Substitutions in a minibinder against a PadR family regulator

The target was a PadR family transcriptional regulator from an Actinomycetes bacterium.

Target sequence: MQTSSVRTKLSATEYAVLGLLATDADQSGYDLMKRVERSVGYMWAPAKSGLYTVLARLEEAGLASAREAKERGPSKTVYRITSTGRDALEAWVSDPTLELRPPRDPFLLKLHFARRVAPQAAVAQVEAYRDHVDRLLAEWEAQERAAEGVAEPVDLITLRYALARARTTLAWCDETIETLGGTVP

Starting binder: NREAVEFLEIMARIFPTFSPSEKERAIEIIDERISELSHENDYEDDEEESERLLLMILVLVEMIRMLRRS

Here is the predicted structure of the unmutated complex.
């Protein structure tokens, strides 16, 4: 098919924005900015400053449309998904291909080299990481509590993955701090 | 960004001289580059570098708009 050879390949961030457009009618960039954090922020933390660039690309590709909306006061641009955009989103979510990338984790890389030669620094790094993950866990647990009685279990699958990963990471941090500190009085 | 504006002004003078097939080929090349930069930006942790990538993407989007209108 001729059109498939020139189809736009979207990044995960661009699909995230497209998916948020699919869940509601006309939305301003301001409304979308707020929804990115609340809806997918725990699993996908894109640069919020890039939202308008993503919208521009989606519009240029025909996957979203923009129009001026004005009542009283300044006009604002509102966006909606197009039928082509819905087709692209459906194709993406229906594709069973695993989109995996090798992990690139500077924290673990630094720890790998510090563990023998700078154990006090390694402990400090793991403690800082633990504090960071602990704060994220508290925030995500608050999101889960806010969803009680409102969300169906299927709506929480991805948030619960984030929670499970954070809890496992905290347990690993505690074990690692003990390991690194167990050799000195 | 002043450099981006100057670059686009140059492209606005050059793109009308392209044949229809050259314009179509240019759009394909630019779109592929946007895709590469968008995927790269998904994994960019540095805010300053991410903003640079986003500006590049926006410039490329504008170039495609110019080619379609010329």
């Amino acid at each position: 098919m001729q059109t498939s050879s020139v189809r736009t390949k979207l990044s995960a961030t661009e699909y995230a924005v497209l998916g948020l457009l699919a869940t509601d009618a006309d939305q301003s960039g301001y409304d979308l900015m707020k929804r990115v954090e609340r809806s997918v922020g725990y699993m996908w933390a894109p640069a919020k400053s890039g939202l308008y660039t993503v919208l521009a690309r989606l519009e240029e590709a025909g996957l979203a449309s923009a129009r001026e909306a004005k009542e009283r006061g300044p006009s604002k641009t509102v966006y909606r998904i197009t039928s082509t955009g819905r087709d692209a989103l459906e194709a993406w979510v229906s594709d069973p291909t695993l989109e995996l990338r090798p992990p690139r984790d500077p924290f673990l890389l630094k720890l790998h080299f510090a563990r023998r030669v700078a154990p006090q620094a390694a402990v400090a790094q793991v403690e800082a990481y633990r504090d960071h993950v602990d704060r994220l866990l508290a925030e995500w647990e608050a999101q889960e509590r806010a969803a009680e009685g409102v969300a169906e279990p299927v709506d929480l699958i991805t948030l619960r993955y984030a929670l499970a990963r954070a809890r496992t990471t905290l347990a690993w941090c505690d074990e690692t701090i003990e390991t690194l500190g167990g050799t000195v009085p | 960004n002043r450099e981006a504006v100057e670059f686009l002004e140059i492209m606005a003078r050059i793109f009308p001289t392209f044949s229809p097939s050259e314009k179509e080929r240019a759009i394909e090349i630019i779109d592929e580059r946007i895709s590469e930069l968008s995927h790269e930006n998904d994994y960019e942790d540095d805010e300053e570098e991410s903003e640079r990538l986003l500006l590049m993407i926006l410039v490329l989007v504008e170039m495609i708009r110019m080619l379609r209108r010329s």

Every structure and binding outcome described here came from prediction, and none was measured.

Round 1. The predicted outcome of D31N, S35D and V61L was a less stable complex, so the starting design remained the template. On binder helix 2, N31 gave up aspartate's salt bridge to target R57 and lay against target R7, while D35 paired with both arginines but lost serine's hold on target K9. On helix 3, L61 kept valine's partners, yet nearby R65 lost its salt bridge to target E59. The new charge pairs apparently did not repay these losses.

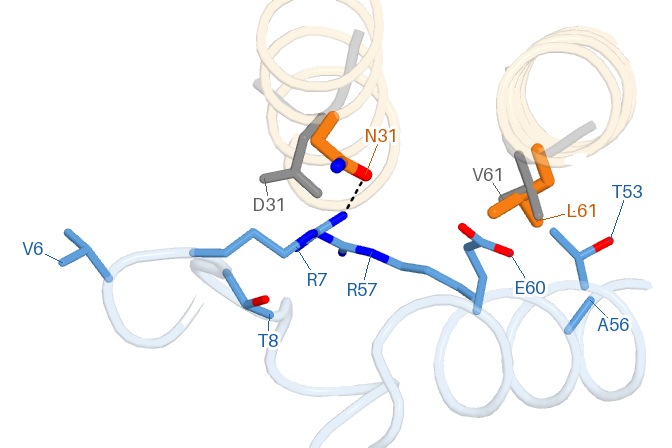
V61L and D31N near target R7, A56, R57 and E60, with old side chains gray, new ones orange and target residues blue. These views use one predicted model apiece and draw its polar contacts as dashes; a bond that most other predictions lack is treated as absent in the text.

Round 2. What Y43V, V61I and R68E did to predicted binding was weaken it greatly, leaving no reliable placement on the target. Binder Y43 had rested against target R101, V61 against target A56, R57 and E60, and R68 had formed a salt bridge with that glutamate. Turning this attraction into repulsion is a plausible cause, though the other substitutions may have contributed.

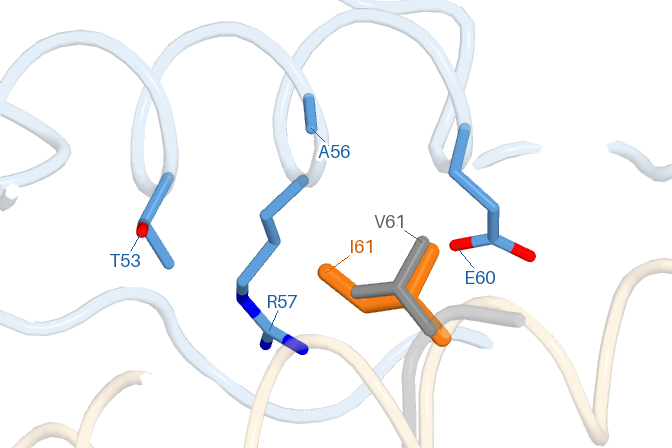
V61I beside target T53, A56, R57 and E60.

Round 3. F18Y, S38L and L58S in the binder were expected to raise affinity, and this variant became the template. On helix 2, L38 lay against target E14 where serine had made a hydrogen bond. On helix 3, S58 hydrogen-bonded to target T53, which leucine had only grazed, so a small polar group may fit there better. Loop position 18 stayed off the interface. Binder H39 and D42 gained packing against target L10 and A12 respectively, while S35 let go of target K9.

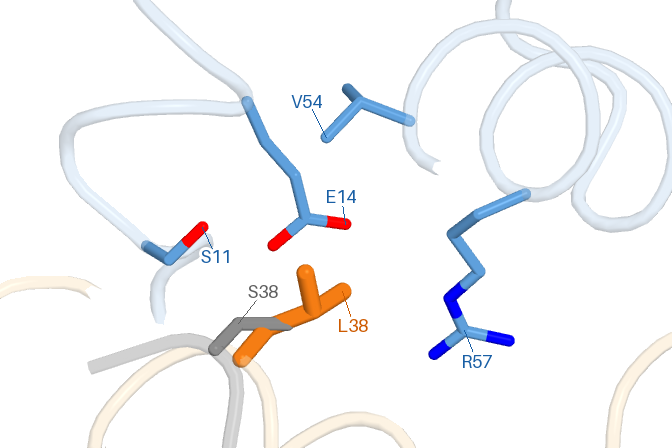
S38L with target S11, E14, V54 and R57.

Round 4. Within the binder, D42W, Y43Q and L54H sharply decreased predicted affinity, and no dependable complex emerged. D42 had hydrogen-bonded to the backbone of target A12 and T13 and to the T13 side chain, an arrangement a bulky indole could hardly reproduce. The variant also gave up the aromatic ring against target R101 and the leucine over target G50 and T53, so the blame cannot be apportioned.

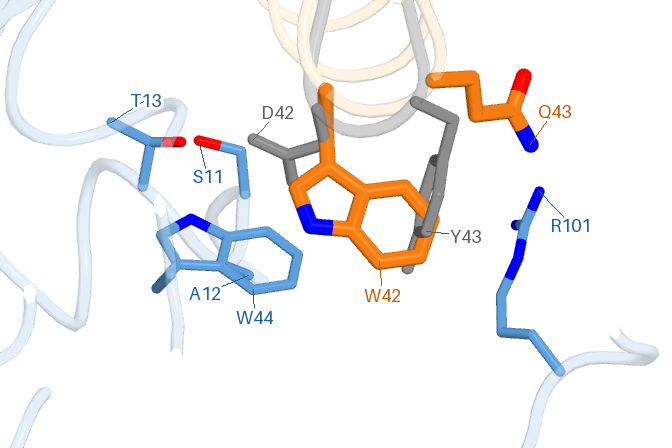
D42W and Y43Q laid onto the earlier pose, near target A12, T13, W44 and R101.

Round 5. The affinity of the variant with S35T and Y43I was estimated to be lower than the template's. Both helix 2 positions kept their partners, T35 hydrogen-bonding to target R57 and I43 touching target R101. Elsewhere, however, binder H39 lost target L10, D42 lost target W44, and S58 lost its bond to target T53. The β-branched side chains may have altered how the helix sat.

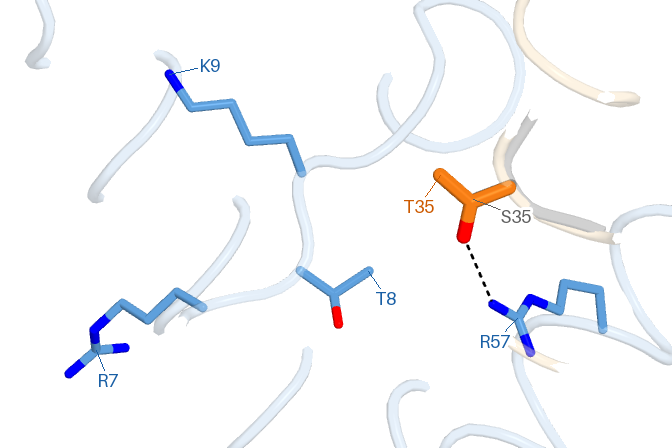
S35T with target R7, T8, K9 and R57.

Round 6. P20E and E51K appeared to boost predicted binding, and both were carried into the template. Neither position held a lasting contact with the target before or after, so the contacts do not explain the gain. Replacing proline in helix 2 could have affected the fold, and lysine in helix 3 could have eased repulsion among nearby binder acids, but both ideas are conjecture.

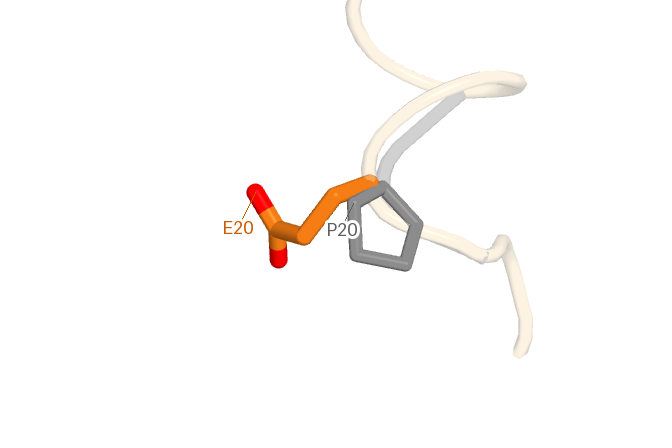
P20E, with no target residue near enough to be drawn.

Round 7. The computed outcome of S21E, L53F and S58L was a strongly destabilized complex. Binder positions 21 and 53, on helices 2 and 3, remained away from the target, while the restored L58 merely brushed target T53 and A56, without serine's hydrogen bond. The binder shifted, separating its Y43 from target W44 and its L54 from target S49. This fits a useful role for S58, although the larger F53 might also have disturbed the fold.

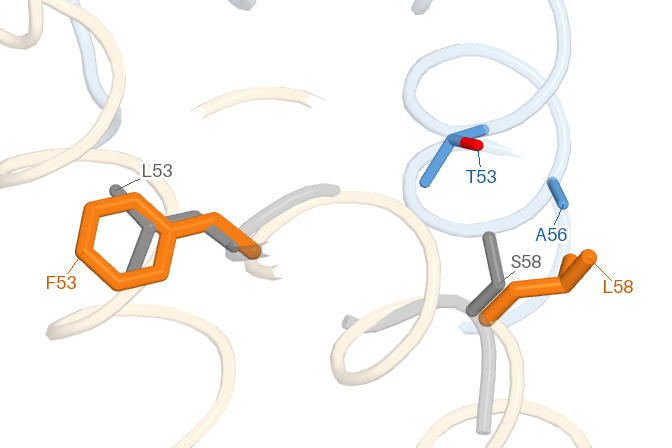
S58L and L53F near target T53 and A56.

Round 8. What I34W, H39S and S58L did in the prediction was weaken binding severely, and the binder could not be placed with confidence. On helix 2, I34 had lain against target R57, and H39 had hydrogen-bonded to the backbone of target K9 while covering L10 and S11. Tryptophan was perhaps too large and serine too short for those jobs, and the S58 bond to target T53 was again forfeited.

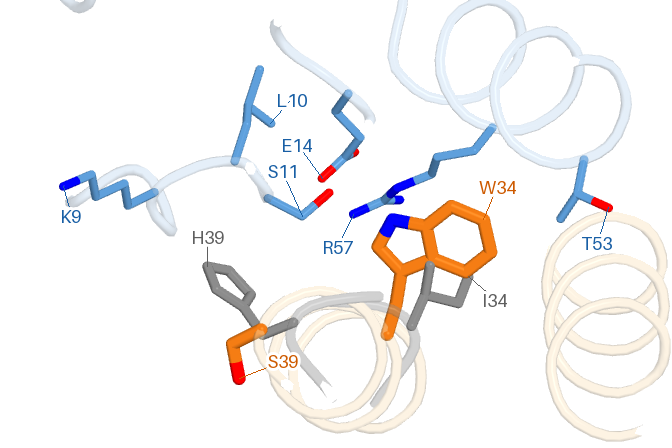
H39S and I34W superposed on the earlier pose, with target K9, L10, S11 and R57.

Round 9. L54Q and V61I in binder helix 3 were expected to lower affinity substantially. Leucine had covered target S49, G50 and T53; glutamine hydrogen-bonded to S49 and still touched G50, but left T53. I61 kept valine's partners. Binder D31 and L38 gained contacts with target R57, whereas D42 lost its packing against target A12 and S58 its bond to T53. The new polar contact seemed a poor exchange for hydrophobic cover, though I61 may have shared the cost.

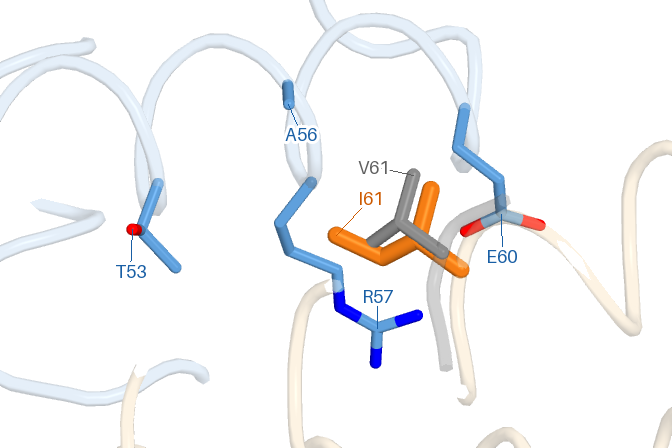
V61I against target T53, A56, R57 and E60.

Round 10. Within the binder, L38R, H39Q and L54F greatly decreased predicted affinity and gave no trustworthy binding mode. Arginine might have paired with target E14, where leucine had rested, but it would also have brought positive charge near target R57. Glutamine replaced the ring lying along target L10 and S11, and phenylalanine may have been too bulky over target G50.

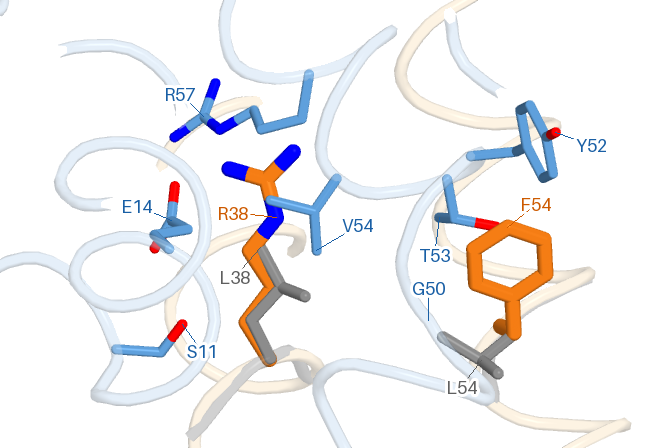
L54F and L38R laid onto the earlier pose, near target E14, G50, T53 and R57.

Round 11. The variant with I30L, E40Q and L60M had an estimated affinity higher than the template's, and took its place. None of these positions, on helices 2 and 3, engaged the target consistently before or after. Binder D31, next to L30, gained a hydrogen bond involving the backbone with target R57. A subtle repacking of the helices could be responsible, but that bond had also appeared in round 9, so it hardly explains the gain alone.

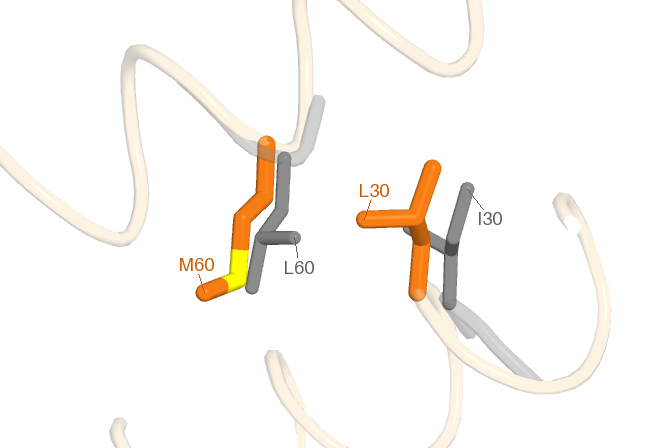
I30L and L60M, with no target residue within drawing range.

Round 12. N41P and R65H appeared to compromise predicted binding badly, leaving the binder's position uncertain. N41 had only skimmed target P46, but proline there could distort helix 2 just before the contact made by binder D42. On helix 3, R65 had reached both the backbone of target A56 and the carboxylate of E59, which a shorter, mostly neutral histidine would struggle to do.

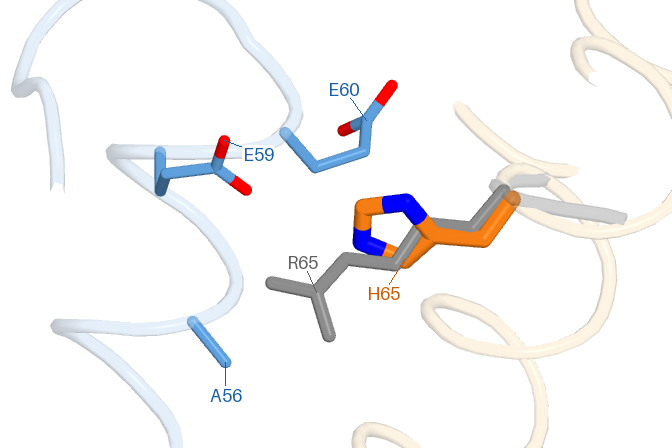
R65H overlaid on the earlier pose, beside target A56, E59 and E60.

Round 13. The modelled outcome of T17Y, S35D and L38K was a much less stable complex, with no credible arrangement of the chains. T17 on helix 1 had been off the interface, S35 had been marginally touching target R57, and L38 had rested against target E14. The new charges looked complementary to those partners, yet did not rescue the variant. As in round 10, losing leucine's nonpolar surface may have mattered.

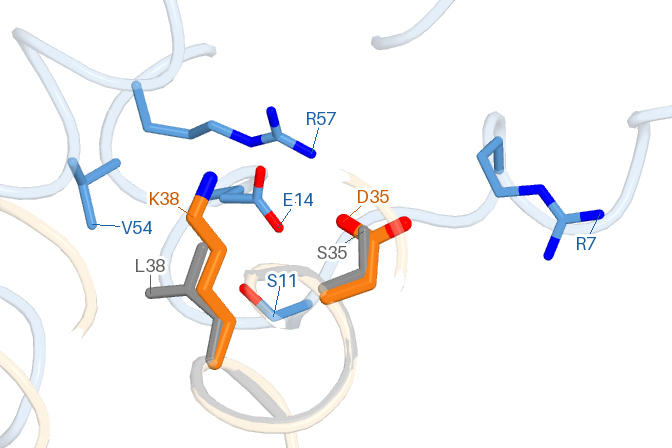
L38K and S35D placed on the earlier pose, with target R7, E14 and R57.

Round 14. What E32D, D42E and I57L did to computed binding was weaken it drastically, and the complex was no longer well defined. Binder E32 had just reached target R7, and I57 had lain against target T53. Although each substitution was conservative, glutamate's extra methylene could have moved the position 42 carboxylate out of register with target A12 and T13. That was not tested alone.

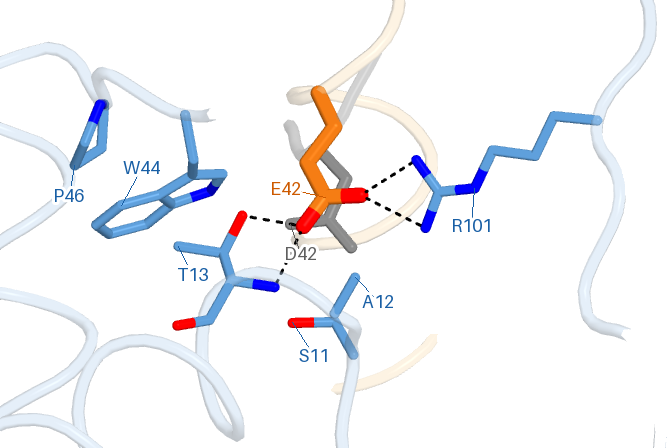
D42E near target S11, A12, T13 and W44.

Round 15. D31N, L54N and V61I in the binder were expected to lower affinity by a wide margin. N31 still hydrogen-bonded to target R57 but could not form the salt bridge, and removing the like charge near target E60 evidently did not compensate. N54 retained target T53 but left S49 and G50 uncovered. I61 kept valine's neighbors, and binder L38 gained contact with target R57. Lost charge pairing and thinner packing may both have counted.

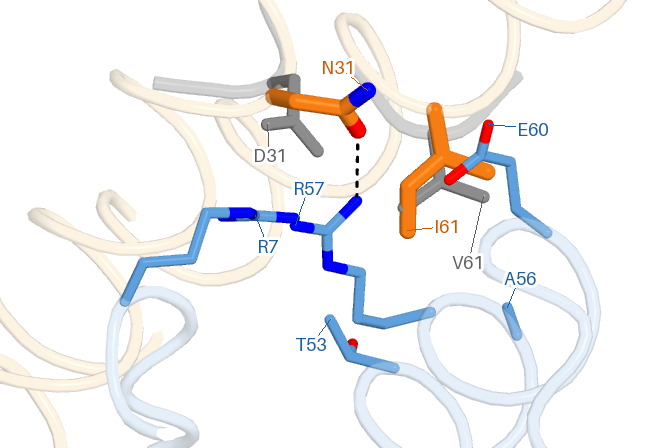
V61I and D31N with target R7, A56, R57 and E60.

Round 16. Within the binder, D45F and K51E decreased predicted affinity steeply. D45, in the loop between helices 2 and 3, had formed a salt bridge with target R104, and phenylalanine found no partner in its place. Binder D42 and Y43 both lost target W44, and S58 lost its bond to target T53, suggesting that the loop had helped seat the helices. K51E made no direct contact but reversed part of round 6, so it may have contributed.

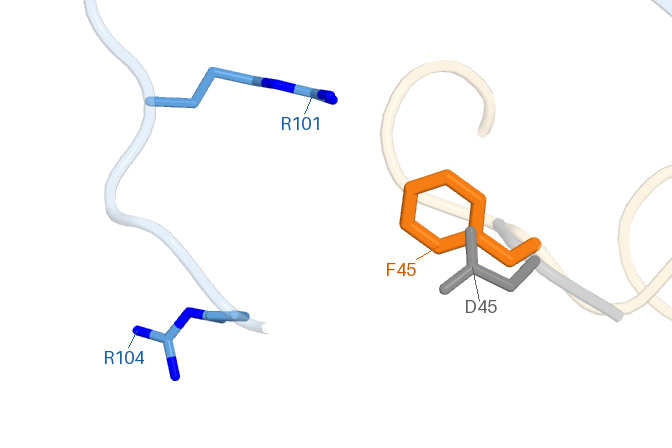
D45F near target R101 and R104.

Round 17. The variant with R13E and V61I had an estimated affinity far below the template's. Binder position 13, on helix 1, stayed clear of the target, and I61 still touched target A56, R57 and E60. Binder L38 even gained packing against target R57, and R68 a hydrogen bond to the backbone of target E60. The contacts do not account for the drop. Every variant containing V61I had fared badly, which casts suspicion on its extra bulk, but it never appeared alone.

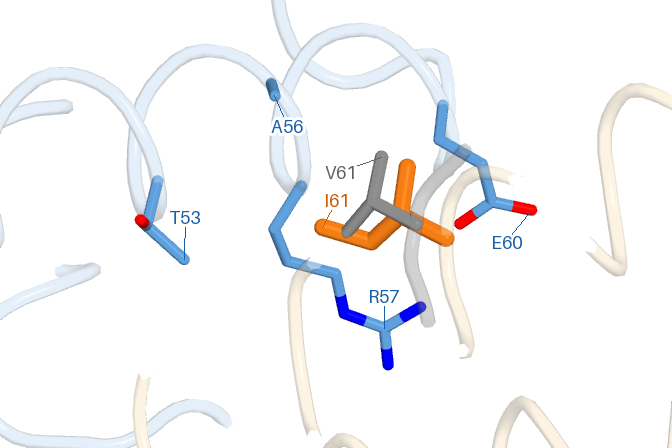
V61I among target T53, A56, R57 and E60.

Round 18. D31Y, S35Y and R65I appeared to compromise predicted binding heavily, and no convincing complex was obtained. The variant removed the salt bridges from binder D31 to target R57 and from R65 to target E59, along with the R65 bond to the backbone of target A56. Tyrosines at 31 and 35, where serine had only lightly touched target R57, may also have crowded that arginine.

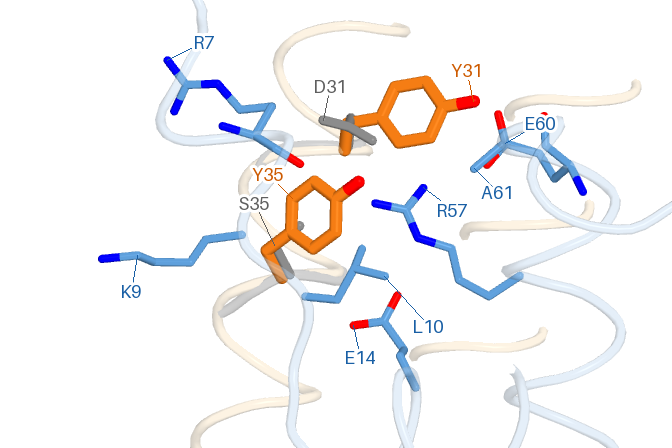
D31Y and S35Y laid onto the earlier pose, with target R7, K9, R57 and E60.

The best design was the round 11 template, carrying F18Y, P20E, I30L, S38L, E40Q, E51K, L58S and L60M. It was predicted to bind far better than the starting design, with a confidently modelled interface.

Final binder: NREAVEFLEIMARIFPTYSESEKERAIEILDERISELLHQNDYEDDEEESKRLLLMISVMVEMIRMLRRS

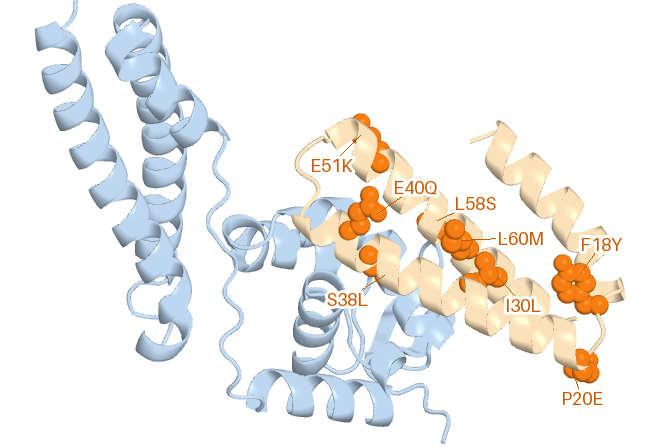
The whole final complex, with the target pale blue, the binder pale orange and side chains differing from the start as orange spheres.

For this target, the predictions favor an interface built from binder helices 2 and 3 and the loop between them. Helix 2 should offer an acid at 31 and a compact hydrophobe at 34 for target R57, leucine at 38 against target E14, histidine at 39 beside target S11, a short carboxylate at 42 for target A12 and T13, and an aromatic ring at 43 against target W44 and R101. In the loop, an acid at 45 pairs with target R104.

On helix 3, the favored side chains are leucine at 54 over target S49, G50 and T53, isoleucine at 57 and a small hydroxyl at 58 for target T53, valine at 61 against target A56, R57 and E60, and isoleucine at 64 against that glutamate. Long basic side chains at 65 and 68 reach target E59 and E60.

The predictions argue against removing or reversing these salt bridges, putting polar groups at 54 or positive charge at 38, enlarging 34, 42, 54 or 61, and placing proline at 41. Because substitutions always came in groups, these preferences are inferences, and the gains from positions off the interface remain largely unexplained.